Client: The target is a WYL domain-containing protein from Niabella soli: MYNQFTKTHFGVSQNIDEKVYQIELEIDQVTGHYISLFFWHYDQRFELRKNKKFRMTFSCALNGELVGWVIQWMNNVRVVKPKALLTLVNKIHQECIDFNNHNPSLKHRTLFWKENAR

The starting nanobody, numbered sequentially along its chain: EVQLQASGGGFVQPGGSLRLSCAASGYTGIIPPVGWFRQAPGKEREFVSAIIGVDRPKTYYADSVKGRFTISRDNSKNTVYLQMNSLRAEDTATYYCAPLAAFSRNSITADDDYWGQGTQVTVSS

Backbone model:
């Protein structure tokens, strides 16, 4: 029996699985200078690429808080790995486009807080 | 392609000061993260200091130079400075500036493709 976190639905994100992923992000030059000033995750590493972009890596489980952190940078951050994170980010972006265009046929949206029981 | 040129070395008495400059050329935007490294004869090159970021840069120092050396940047001149105070004989070395290849909380590495000429710092005993 899992601990019941559903009682804390308002913004409490649980990991989507038990797996720790190797996260790799490509970040444009300006945004990378900014992001690299801060401590986001204890094993974060930045690499400067020949095309002036930053490559950021760290180990992290996937959850709504991580996804939200990635998406906040809009098109200045690209998910390189893992594919699971890339797929999730792309899905959410498309859902946002569909929702903002008043698409009444949307039955289901990704709701991280409703999946807190996982 | 960015080229970094170190300058400002010289002869100084113990306790004295020098300011090294690392001028960037061939660059049309924000200076990449830059580090200072040094190599004394017969020793391996060692990290001295680094500066990362633009508006509110973060600075890093080797333990051996903390409190004595200060790294800074003048964005209008695309130049990074290393102010060296309270110099000691063991600071004698050729000093190099280079763009960083990678950095983390525990590790800072230079881009080995961009080592230029260094500038000699000699602190008399």
């Amino acid at each position: 029996m899992y601990n019941q976190f559903t009682k804390t639905h308002f913004g409490v994100s649980q990991n989507i699985d038990e797996k720790v992923y190797q996260i790799e992000l490509e970040i444009d030059q300006v945004t990378g200078h900014y992001i690299s000033l801060f401590f986001w995750h204890y094993d974060q590493r930045f690499e400067l690429r020949k095309n002036k972009k930053f490559r950021m890596t760290f180990s992290c489980a996937l959850n709504g808080e991580l996804v939200g952190w990635v998406i906040q940078w809009m098109n200045n951050v690209r998910v390189v790995k893992p594919k699971a994170l890339l797929t999730l980010v792309n899905k959410i972006h498309q859902e946002c486009i569909d929702f903002n265009n008043h698409n009444p046929s949307l039955k289901h949206r990704t709701l991280f807080w409703k999946e807190n029981a996982r | 392609e960015v080229q970094l040129q170190a300058s400002g070395g010289g002869f100084v008495q113990p306790g004295g000061s020098l300011r090294l400059s690392c001028a960037a050329s061939g660059y049309t935007g924000i200076i990449p993260p830059v580090g200072w490294f040094r190599q004394a004869p017969g020793k391996e090159r060692e990290f001295v200091s680094a500066i990362i970021g633009v508006d509110r840069p973060k600075t890093y120092y080797a333990d051996s130079v903390k409190g004595r050396f200060t790294i800074s940047r003048d964005n209008s001149k695309n130049t990074v400075y290393l102010q060296m105070n309270s110099l000691r004989a063991e600071d004698t070395a050729t000093y190099y500036c280079a763009p960083l290849a990678a950095f983390s909380r525990n590790s800072i590495t230079a881009d080995d493709d961009y080592w230029g000429q260094g500038t000699q710092v000699t602190v008399s005993s």

Consultant: None of these binders has been made or tested, so structures and outcomes alike are predictions.

Client: What is the net effect on binding of I30->R, D55->N and A101->V in the binder?

Consultant: A predicted net loss. I30 in CDR1 rests against target V30 and H33, with a backbone hydrogen bond to Q29. D55 in CDR2 has no steady partner, and A101 in CDR3 pairs backbones with target L48. The variant cannot be placed reliably, and this round cannot separate the three swaps.

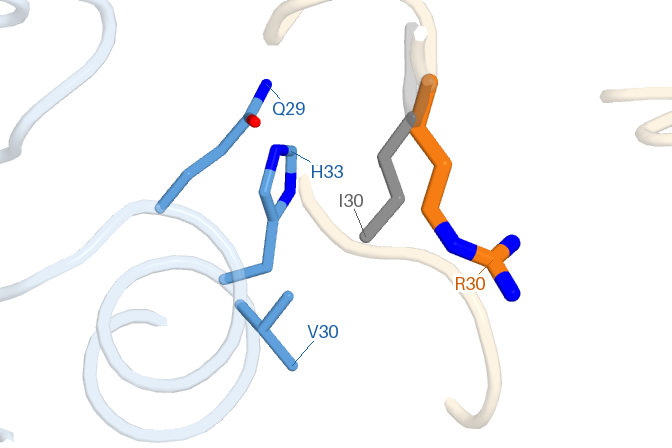
I30->R overlaid on the earlier pose, with the old side chain gray, the new one orange and target Q29, V30 and H33 blue. These views use one predicted model apiece and draw its polar contacts as dashes; the text follows the consensus of the predictions, so the two can differ.

Client: Do L100->I, A101->L and S104->G make the association less stable?

Consultant: Yes, it is modelled as less stable. In CDR3, L100 grazes target L48, A101 bonds to its backbone, and S104 lies against target R45. No clear binding mode emerges after the swaps, perhaps because they disturb this loop's fit.

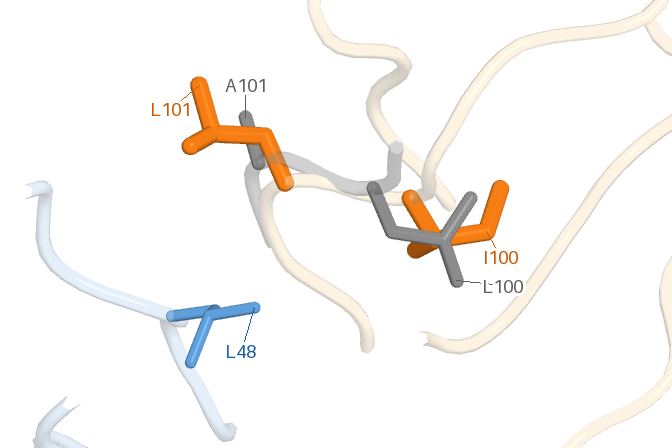
A101->L and L100->I beside target L48.

Client: Does A101->V alone hurt binding?

Consultant: Yes, it is predicted to hurt. Valine could in principle keep the backbone bond to target L48, but the variant's placement is uncertain. Its branched side chain may fit poorly in the starting arrangement.

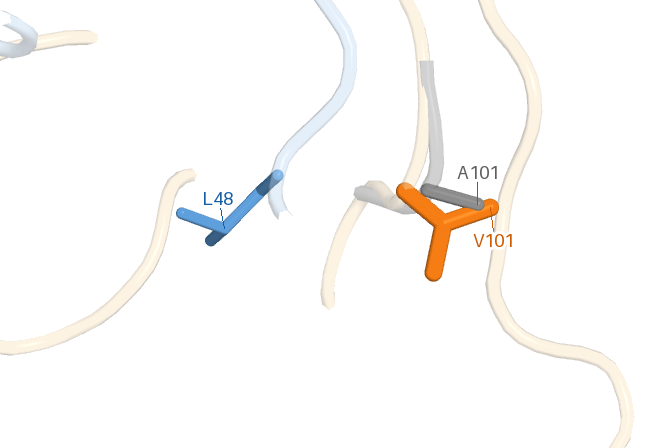
A101->V beside target L48.

Client: Suppose I introduce V54->T, R56->L and D113->F. What happens to binding?

Consultant: Predicted binding decreases. In CDR2, V54 sits against target H33 and R56 brushes L37, while D113 in CDR3 forms a salt bridge with target K50. Phenylalanine cannot keep that charge pair, which may matter, but the variant has no dependable structure to assign blame from.

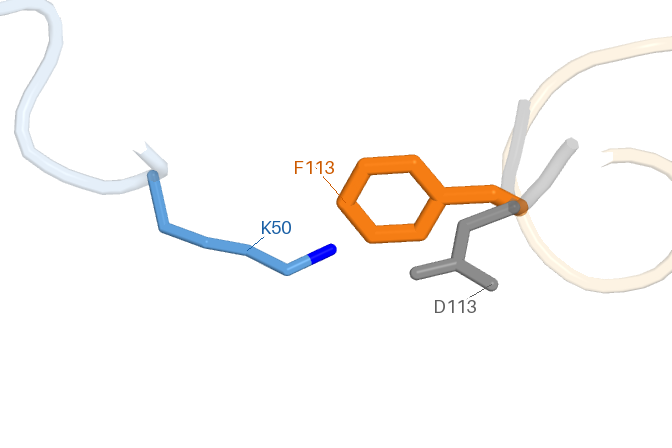
D113->F overlaid on the earlier pose, near target K50.

Client: I'm thinking about A102->M. Worth it?

Consultant: Probably not here, as binding is predicted to fall. A102 in CDR3 touches target E47. Where the longer methionine would lie is unresolved, so the contacts offer no explanation.

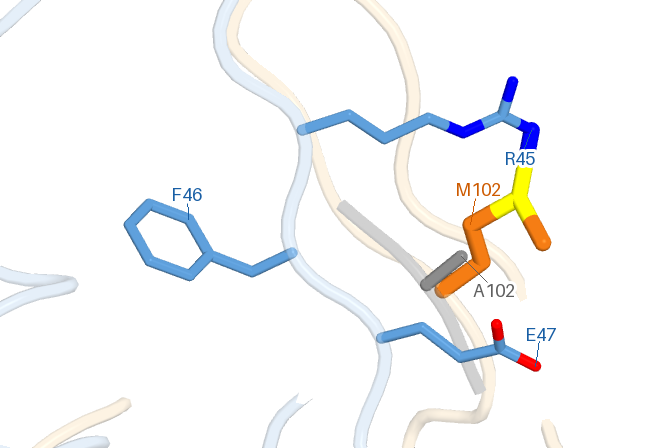
A102->M with target R45, F46 and E47.

Client: Does L100->F compromise binding relative to the running best?

Consultant: Yes, the prediction is that it does. L100 only skims target L48, and the phenylalanine variant finds no convincing fit. The ring might disturb CDR3's own shape. The starting design remains the running best.

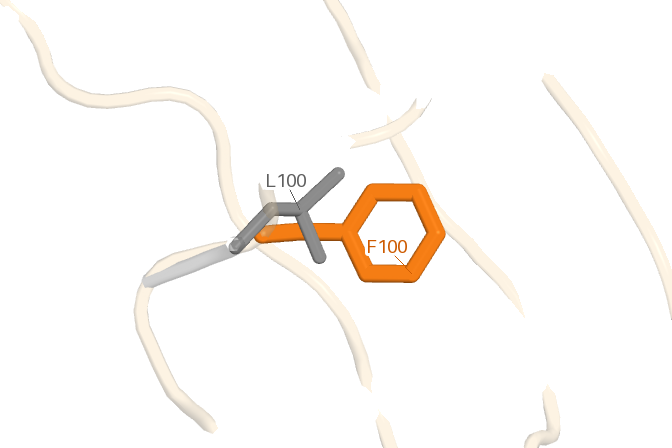
L100->F overlaid on the earlier pose, with no target residue close enough to draw.

Client: What is the net effect of G53->N, D55->N and A102->M?

Consultant: A predicted net gain, and all three carry forward. G53 only grazes target H33 and L37, and D55 has no steady contact. Both asparagines now lie against target F38 and F39, with N53 hydrogen-bonding to Q44 and N55 to the F39 backbone. M102 keeps the contact with target E47.

The binder also shifts. Its I30 leaves target V30 and H33, its P33 moves from H33 to L37, and its V54 meets L37 and pairs backbones with it. Neutral amides plausibly suit this target loop, which offers both aromatic surfaces and polar partners, but no single swap can take the credit.

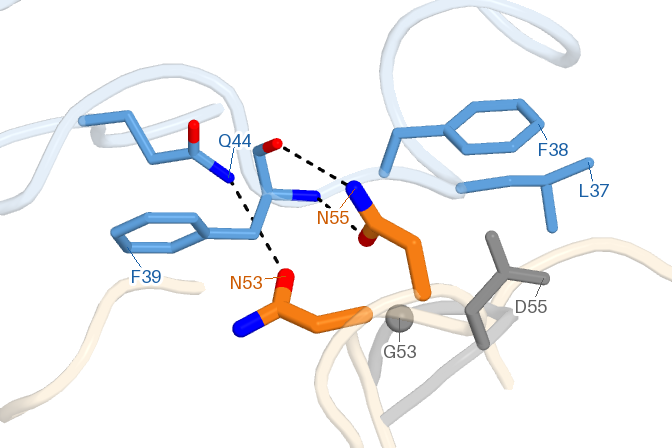
G53->N and D55->N with target L37, F38, F39 and Q44, the old binder overlaid on the new pose.

Client: Does I30->R now make the association less stable?

Consultant: No, it is computed to be more stable, and R30 joins the running best. Both side chains lean on target L37, so the contacts don't explain the gain.

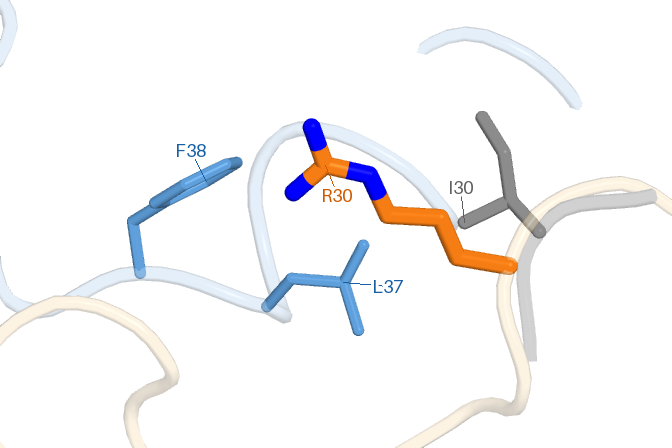
I30->R with target L37 and F38.

Client: Does F103->H hurt binding?

Consultant: Yes, the predicted damage is large. F103 in CDR3 nestles against target S36 and F46 and pairs backbones with F46. With histidine, the binder has no well-defined position. That smaller, more polar ring probably fills the site poorly.

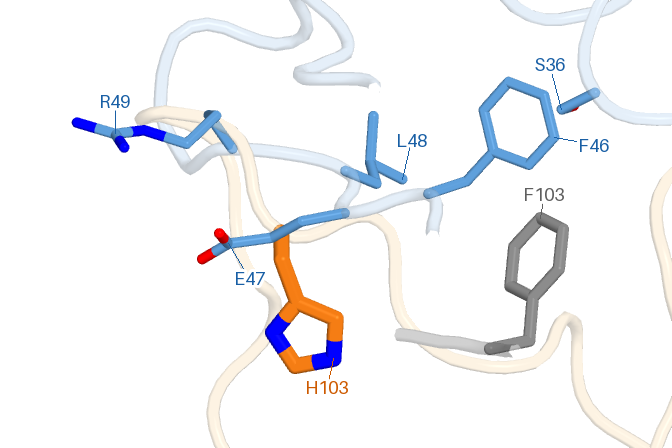
F103->H overlaid on the earlier pose, with target S36, F46, E47, L48 and R49.

Client: If I introduce S104->N, what happens?

Consultant: Predicted binding drops sharply. S104 touches target R45 and hydrogen-bonds to it, whereas the variant yields no trustworthy arrangement. Asparagine can also make hydrogen bonds, so serine's small size or geometry may be what counts.

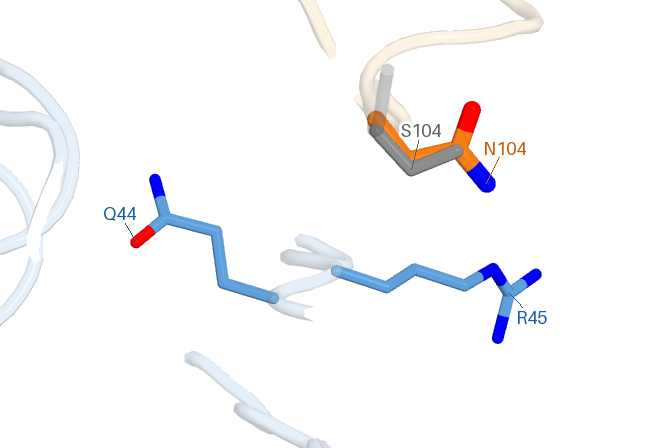
S104->N with target Q44 and R45.

Client: Is R30->W worth it?

Consultant: Not for binding, where little change is expected, so R30 stays. Tryptophan keeps the contact with target L37, reaches F38 and has a backbone hydrogen bond to H33. Added contacts don't necessarily make a better design.

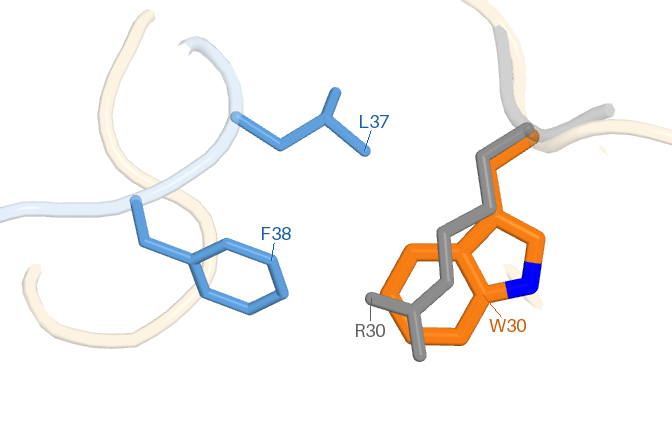
R30->W with target L37 and F38.

Client: Does A101->V compromise binding relative to the current running best?

Consultant: No, it's a predicted improvement, and it is kept. Valine retains alanine's backbone bond to target L48 and adds hydrophobic contact with that leucine. The same swap loses on the starting design, so the intervening changes, perhaps through the shifted pose, seem to make room for it.

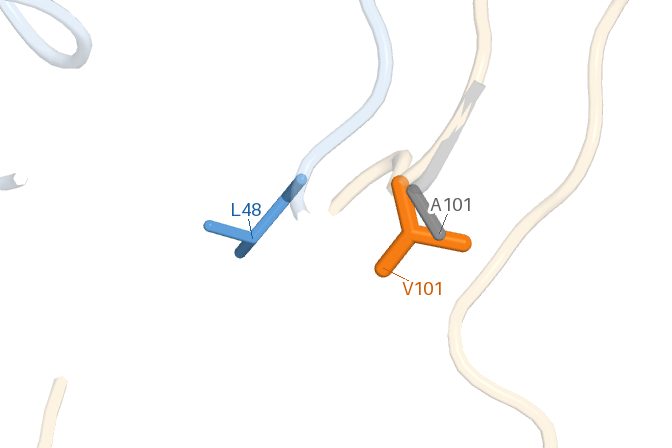
A101->V beside target L48.

Client: What is the net effect of R105->Y?

Consultant: A large net loss in predicted binding. R105 in CDR3 lies against target Y42, hydrogen-bonds to it and forms a salt bridge with D43. Tyrosine gives all that up and merely brushes target Q44. A rigid, neutral ring seems a poor substitute for a flexible, positive side chain.

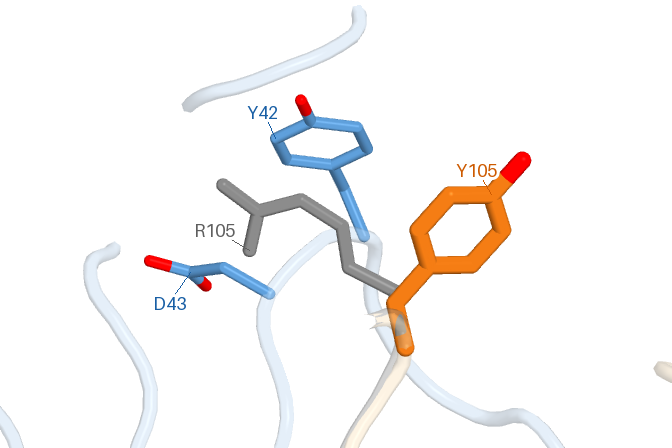
R105->Y with target Y42 and D43.

Client: Does R105->L make the association less stable?

Consultant: Yes, modelled stability falls. Leucine still touches target Y42 but loses the hydrogen bond and the salt bridge to D43. The surviving contact may be why it costs less than tyrosine.

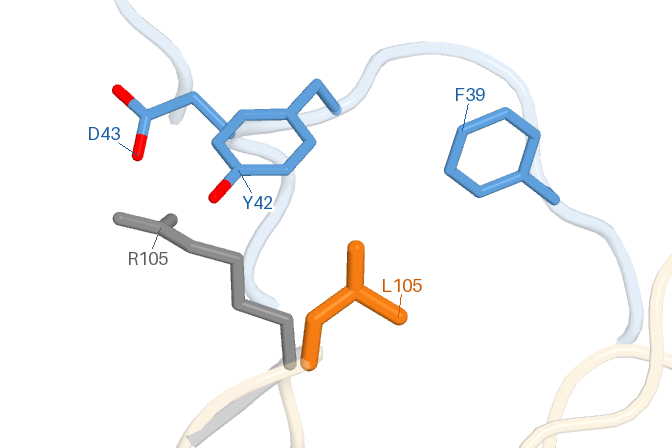
R105->L with target F39, Y42 and D43.

Client: Does N55->M hurt binding?

Consultant: Yes, it is predicted to hurt badly. N55 sits against target F38 and F39 and bonds to the F39 backbone, while the methionine variant cannot be positioned with confidence. Methionine often suits aromatic neighbours, so the missing amide is a likely cause.

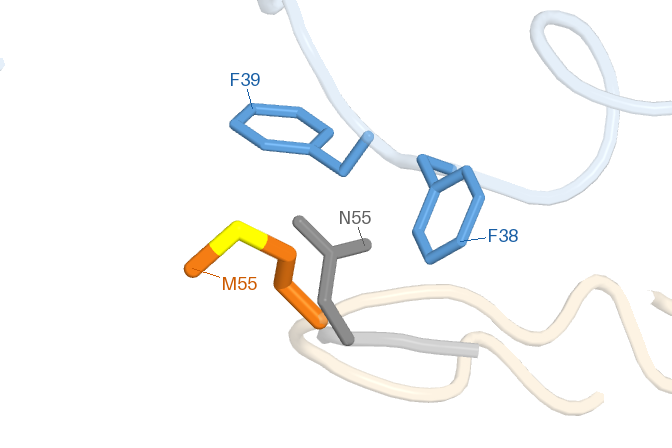
N55->M overlaid on the earlier pose, with target F38 and F39.

Client: Which design is best overall?

Consultant: The one carrying I30->R, G53->N, D55->N, A101->V and A102->M. It is predicted to be far better than the start, with moderate confidence in its interface.

Its sequence is: EVQLQASGGGFVQPGGSLRLSCAASGYTGRIPPVGWFRQAPGKEREFVSAIINVNRPKTYYADSVKGRFTISRDNSKNTVYLQMNSLRAEDTATYYCAPLVMFSRNSITADDDYWGQGTQVTVSS

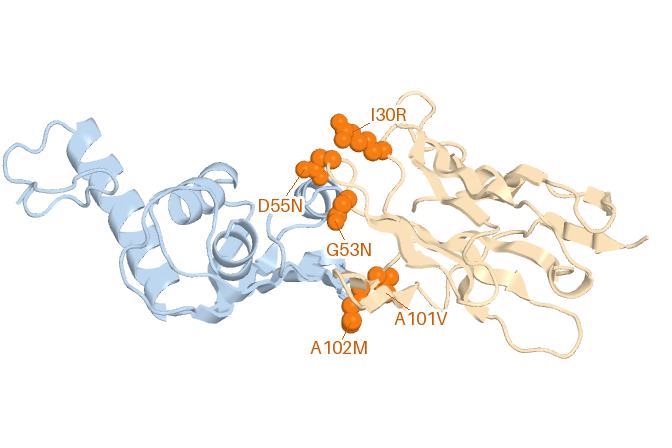
The final complex, with the target pale blue, the binder pale orange and side chains that differ from the start as orange spheres.

Client: What does this target want from a binder?

Consultant: The predictions favor gripping two neighbouring patches. At one, CDR3 pairs backbones with the target strand at F46 and L48. It does best with a compact hydrophobic V101 against L48, an aromatic F103 against S36 and F46, a small S104 beside R45, and a positive R105 reaching Y42 and D43 in the adjoining loop. M102 lies on target R45 and E47, though its own benefit is unproven.

At the other, CDR2 covers target L37, F38 and F39, with V54 bonded to the L37 backbone and the amides N53 and N55 bonded to Q44 and the F39 backbone. Nearby, binder position 30 does about equally well with arginine or tryptophan.

The predictions disfavor histidine at binder position 103, asparagine at 104, tyrosine or leucine at 105, methionine at 55 and, on the starting design, phenylalanine at 100. They also favor revisiting a rejected swap once the pose changes, as A101->V shows.